# Substitutions in a minibinder against ribosomal protein uL23

The target was large ribosomal subunit protein uL23 from Thermoplasma acidophilum.

Target sequence: MKGDIIISPLSTEKTALMAEKENKLTLMVRRDANREMIKKEVEERFGVKVEGINVMITKKGKKAIVKLAKEYSAEEIAERIGVF

Starting binder sequence: DIANRLRILAAFLLRKVKERPDAKGAAEIERNAEEALRIVDERASEATLREKRRILMELYRELRRQ

All structures and binding effects described here were predicted by computation, and none was measured.

1. Per the model, Ala11Phe probably enhanced recognition of the target. Both side chains, on binder helix 1, lay against target Glu13, and the larger ring may have covered more of its nonpolar stem. This variant became the parent, the design on which further substitutions were made.

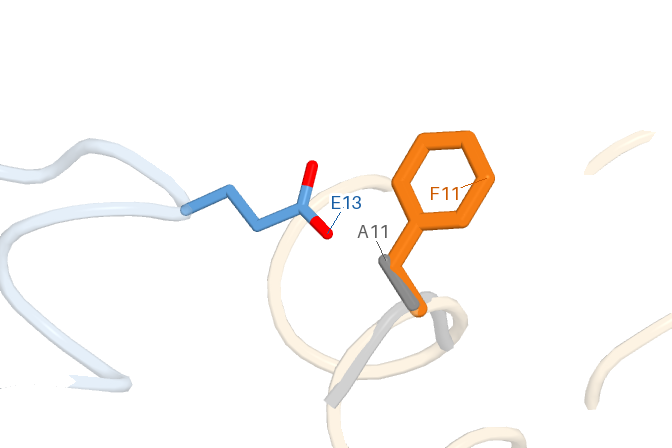
Ala11Phe beside target Glu13, with the old side chain gray, the new one orange and the target blue. These views use one predicted model apiece and draw its polar contacts as dashes; the text counts only contacts that most of the models share.

2. Arg53Asp + Arg64Phe produced much weaker predicted binding. In helix 3, Arg53 had hydrogen-bonded to the backbone of target Phe84, and Arg64 had formed a salt bridge with target Glu76. Neither replacement held a steady contact, and binder Arg5 lost its bond to target Gly82. Binder Arg65 reached target Glu76 and Glu79, but losing positive charge near this acidic patch plausibly cost more. The parent was kept.

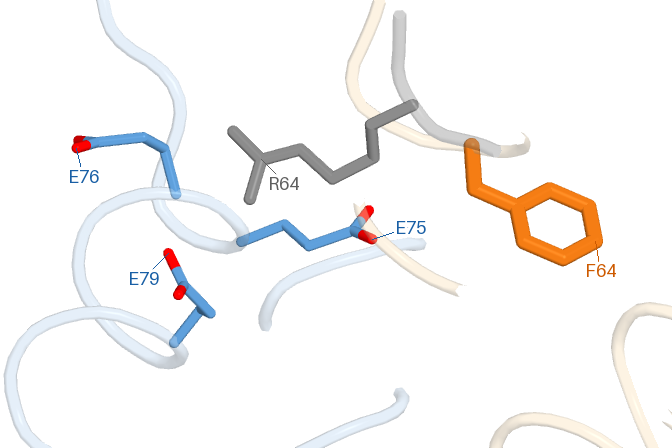
Arg64Phe with target Glu75, Glu76 and Glu79.

3. The Arg5Ile + Arg53Leu variant was predicted to bind far less avidly than the parent. The arginines had hydrogen-bonded to the target backbone, Arg5 at Gly82 and Arg53 at Phe84, which hydrocarbon side chains cannot do. The variant had no reliable placement on the target and was dropped.

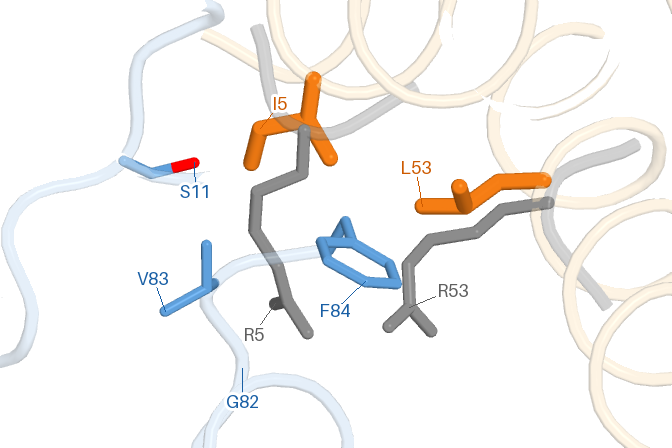
Arg5Ile + Arg53Leu with target Ser11, Gly82, Val83 and Phe84.

4. Against the target, Asn4Tyr + Arg5Gln performed far worse than the parent in the model. Tyr4 preserved the bond to the backbone of target Ser11. Gln5, however, only grazed target Gly82, giving up arginine's hydrogen bond there and its packing against target Phe84, which binder Ile8 also ceased to touch. Glutamine may have been too short, although tyrosine's bulk could have contributed. Neither was kept.

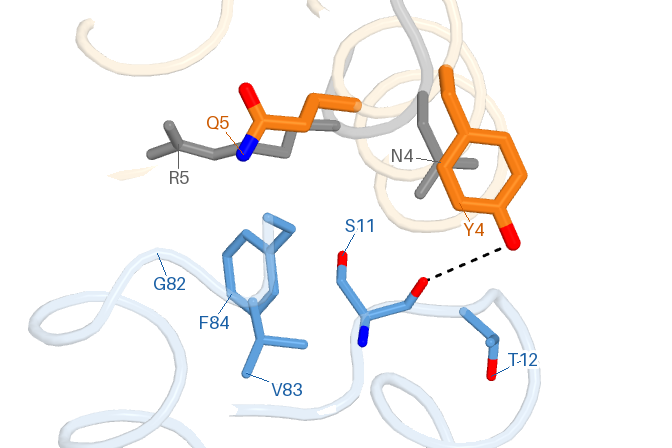
Asn4Tyr + Arg5Gln with target Ser11, Gly82 and Phe84.

5. With Ile8Gln + Phe11Ala in place, the binder was predicted to fall far short of the parent, and no dependable complex emerged. Ile8 had nestled against target Ser11, Thr12, Glu13 and Phe84. The discarded pair put a polar amide in that site and also removed the favorable ring beside target Glu13.

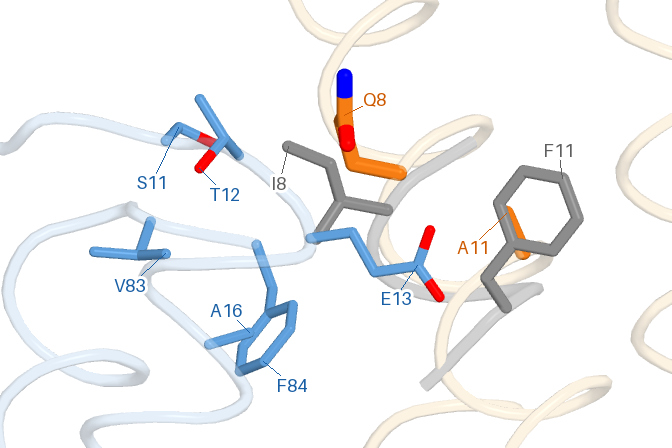
Ile8Gln + Phe11Ala with target Ser11, Thr12, Glu13 and Phe84.

6. For Ile8His + Arg61Asn, predicted affinity was greatly diminished versus the parent. A polar ring replaced the packed isoleucine, while a neutral amide replaced the helix 3 arginine that had paired with target Glu79. The binding geometry was uncertain, and either change could have been responsible. Both were abandoned.

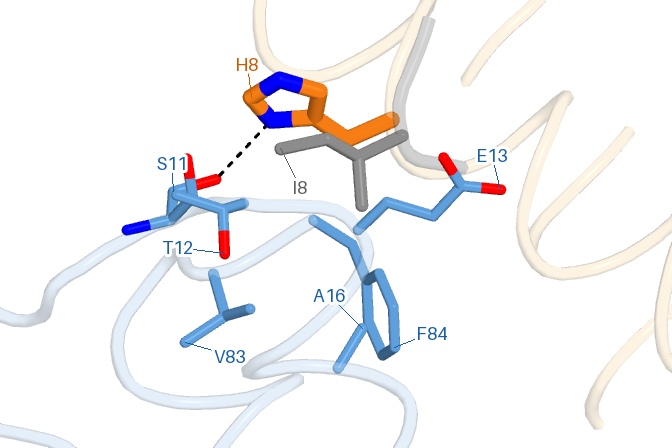
Ile8His with target Ser11, Thr12, Glu13 and Phe84.

7. Per the model, Phe11Leu + Lys16Glu probably impaired recognition severely. Leu11 still touched target Glu13. Lys16, on helix 1, had formed salt bridges with target Glu20 and Glu75, whereas Glu16 brought a like charge close to Glu20, suggesting repulsion. Binder Phe12 also lost contact with target Phe84, and the parent stood.

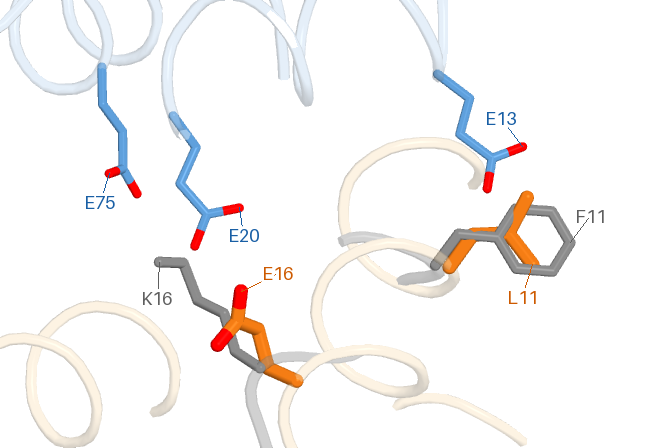
Phe11Leu + Lys16Glu with target Glu13, Glu20 and Glu75.

8. What Phe12Trp + Arg15Gly produced was much weaker computed binding, with no trustworthy bound structure. Phe12 had fitted among target Ala16, Glu20, Glu75 and Phe84, while Arg15 had rested on target Leu17 and paired with Glu20. Tryptophan may have been too large, and glycine, besides deleting a side chain, may have loosened helix 1. The pair was set aside.

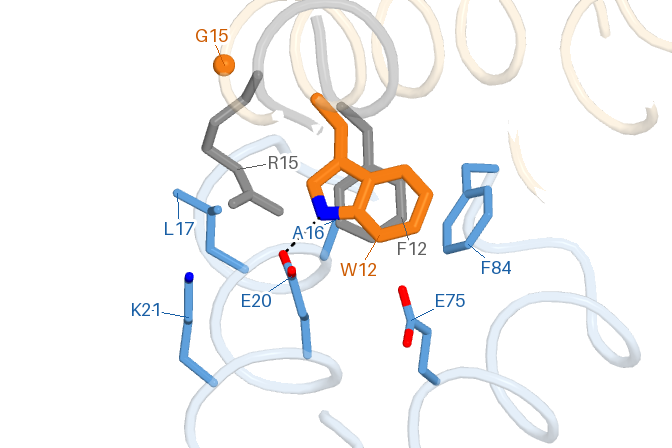
Phe12Trp + Arg15Gly with target Ala16, Leu17, Glu20, Glu75 and Phe84.

9. The Ile8His variant was expected to bind far less avidly than the parent and was dropped. Like variant 6, it could not be placed reliably, so histidine sufficed for the loss without Arg61Asn. The site between target Thr12 and Phe84 apparently suited an aliphatic side chain better than a polar one.

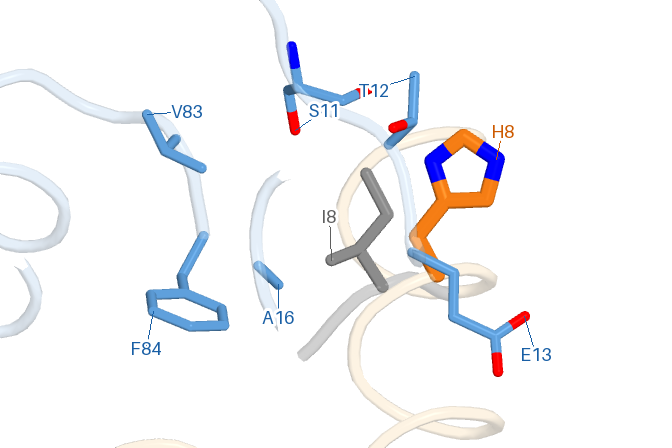
Ile8His with target Thr12, Ala16, Val83 and Phe84.

10. Against the target, Phe11Lys + Lys16Ile performed far worse than the parent in the calculation. Lys11 touched target Glu13, as phenylalanine had, without forming a salt bridge. Ile16 lay against target Glu20 but could not replace lysine's bridges to Glu20 and Glu75. Binder Asn4, Phe12 and Arg15 also lost contacts with target Ser11, Glu75 and Glu20, respectively, while Arg5 gained a bond to target Phe84. Neither substitution was retained.

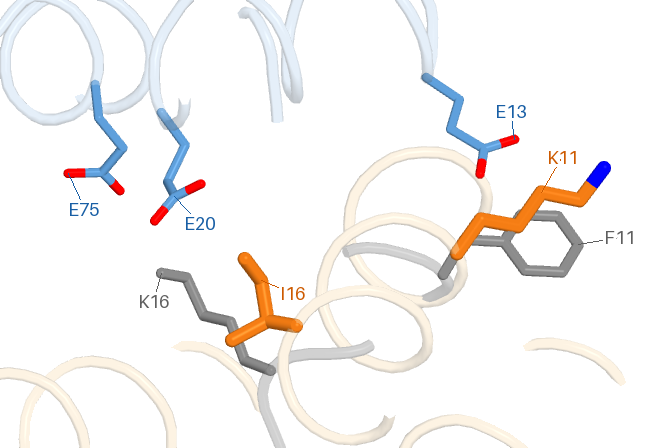
Phe11Lys + Lys16Ile with target Glu13, Glu20 and Glu75.

11. With Leu9Glu in place, the modelled binder greatly underperformed the parent and lacked a credible position on the target. Leu9, on helix 1, had packed against target Phe84. A carboxylate there would presumably shed water without finding a compensating partner. Leucine stayed.

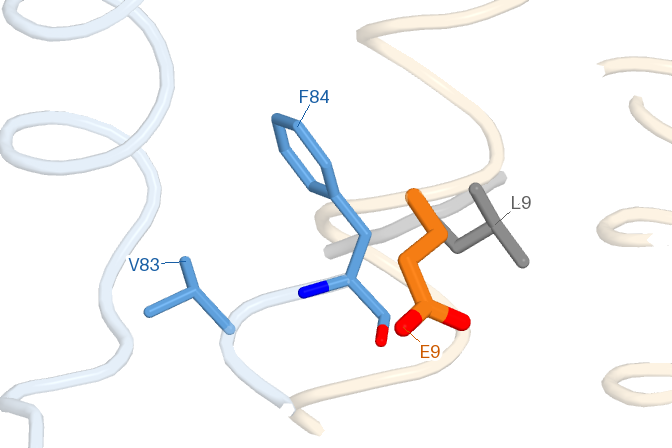
Leu9Glu with target Val83 and Phe84.

12. For Arg5Lys + Glu58Asp, predicted affinity remained about that of the parent. Lys5 kept the bond to the backbone of target Gly82 and the packing against target Phe84, suggesting that another long, positive side chain could serve. Binder position 58, on helix 3, made no lasting target contact in either form. The parent was unchanged.

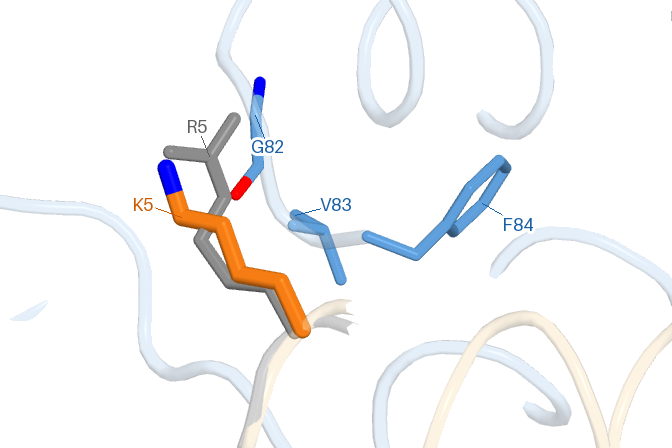
Arg5Lys with target Gly82, Val83 and Phe84.

13. Per the model, Ile8Val + Ala10Gly probably enhanced recognition. The smaller Val8 still met target Thr12 and Phe84 but no longer Ser11 or Glu13. Binder position 10 had no steady target contact before or after, and Arg15 lost its salt bridge to target Glu20. These contacts did not explain the gain, and neither substitution was tested alone. The variant became the parent.

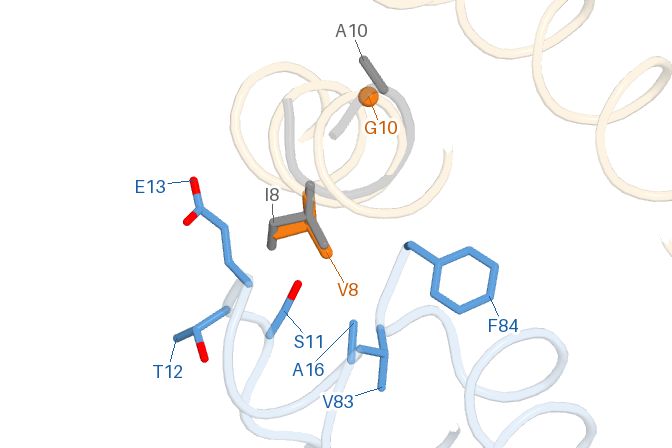
Ile8Val + Ala10Gly with target Ser11, Thr12, Glu13 and Phe84.

14. Phe11Leu + Lys16Leu produced weaker predicted binding than the new parent. Leu11 stayed against target Glu13, but Leu16 merely brushed target Leu17, Glu20 and Lys21, and both lysine salt bridges disappeared. Neighboring contacts shifted, with binder Arg15 now pairing with target Glu13, but apparently did not compensate. The variant was not carried forward.

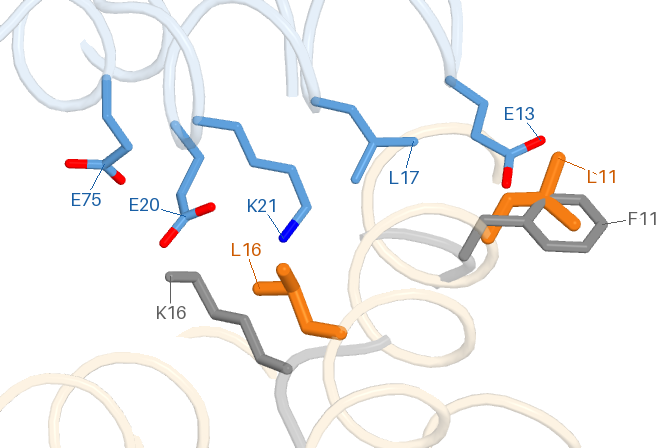
Phe11Leu + Lys16Leu with target Glu13, Leu17, Glu20, Lys21 and Glu75.

15. The Lys16Gln variant was predicted to bind less avidly than the parent. A hydrogen bond to target Glu20 replaced the salt bridges to Glu20 and Glu75, and binder Tyr60 lost its packing against target Glu79. This isolated change suggested that position 16 needed positive charge as well as polarity, so lysine remained.

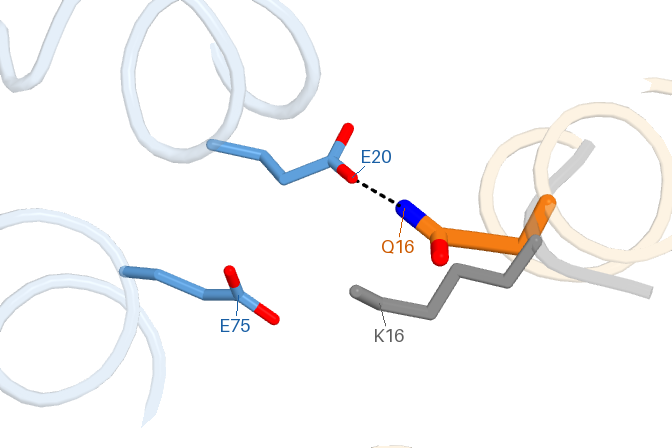
Lys16Gln with target Glu20 and Glu75.

16. Against the target, Leu9His performed worse than the parent in the prediction. Histidine still touched target Phe84, but binder Met57 no longer did, and binder Arg64 lost a salt bridge to target Glu79. As with glutamate, a more polar residue seemed a poorer neighbor for the target's aromatic ring. Leucine was again kept.

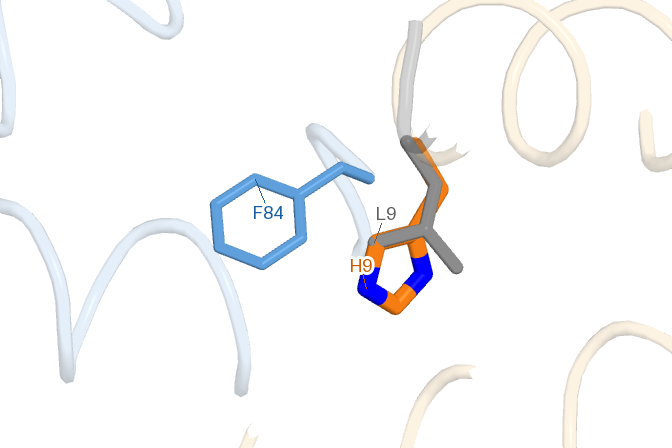
Leu9His with target Phe84.

17. With Lys16His + Tyr60His in place, the binder was computed to underperform the parent by a wide margin. His16, probably mostly uncharged, hydrogen-bonded to target Glu20 without reproducing lysine's salt bridges. In helix 3, His60 kept tyrosine's bond to target Glu75 and its packing against Glu75 and Phe84, but no longer reached Glu79. Either loss may have mattered, and the pair was rejected.

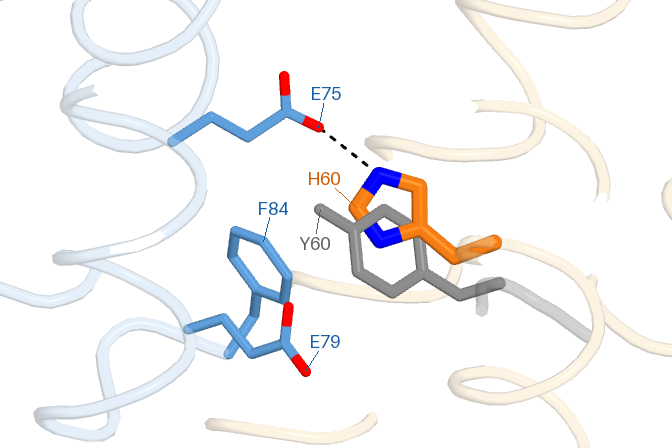
Tyr60His with target Glu75, Glu79 and Phe84.

18. For Phe12Met + Arg53His, predicted affinity improved over the parent. Met12 retained contact with target Ala16, Glu75 and Phe84 but left Glu20, while His53 packed against target Phe84 instead of bonding to its backbone. Binder Arg15 regained its bridge to target Glu20, and Arg64 exchanged target Glu79 for Glu75. Flexible methionine and compact histidine may have fitted better around Phe84, though their contributions were not separated. Both were kept.

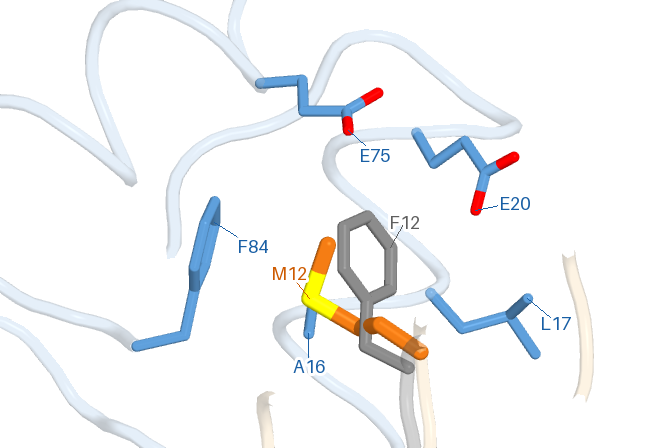
Phe12Met with target Ala16, Leu17, Glu20, Glu75 and Phe84.

The best design overall was variant 18, carrying Ile8Val + Ala10Gly + Ala11Phe + Phe12Met + Arg53His. It was predicted to bind far better than the starting design, with a confidently modelled interface.

Final binder sequence: DIANRLRVLGFMLLRKVKERPDAKGAAEIERNAEEALRIVDERASEATLREKHRILMELYRELRRQ

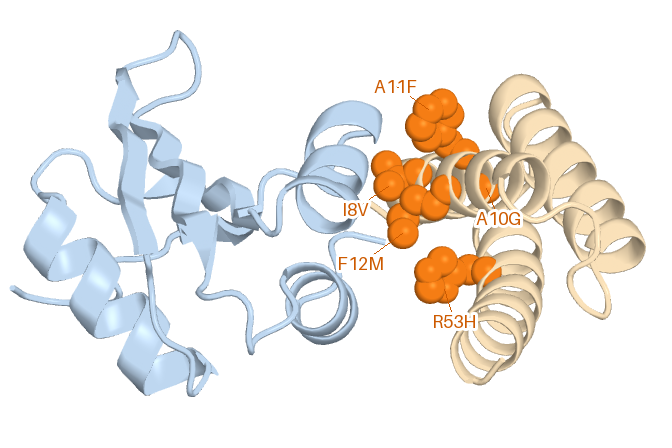
The final complex, with the target pale blue, the binder pale orange and side chains that differ from the start as orange spheres.

The predictions favored a largely nonpolar enclosure for target Phe84, built from binder Val8, Leu9, Met12, His53, Met57 and Tyr60, with Phe11 against target Glu13. Positions 8 and 9 did best with aliphatic side chains: histidine at either, or glutamate at 9, was unfavorable on its own.

Around this core, they favored arginine or lysine at binder position 5 to reach the backbone of target Gly82, and lysine at 16 to bridge target Glu20 and Glu75. The best design also kept Asn4 bonded to target Ser11, and Arg15, Arg61 and Arg64 paired with target glutamates. The predictions argued against neutralizing or reversing the charge at position 16. On the weaker evidence of paired substitutions, they also discouraged removing those arginines, enlarging position 12 to tryptophan or shortening Tyr60 to histidine.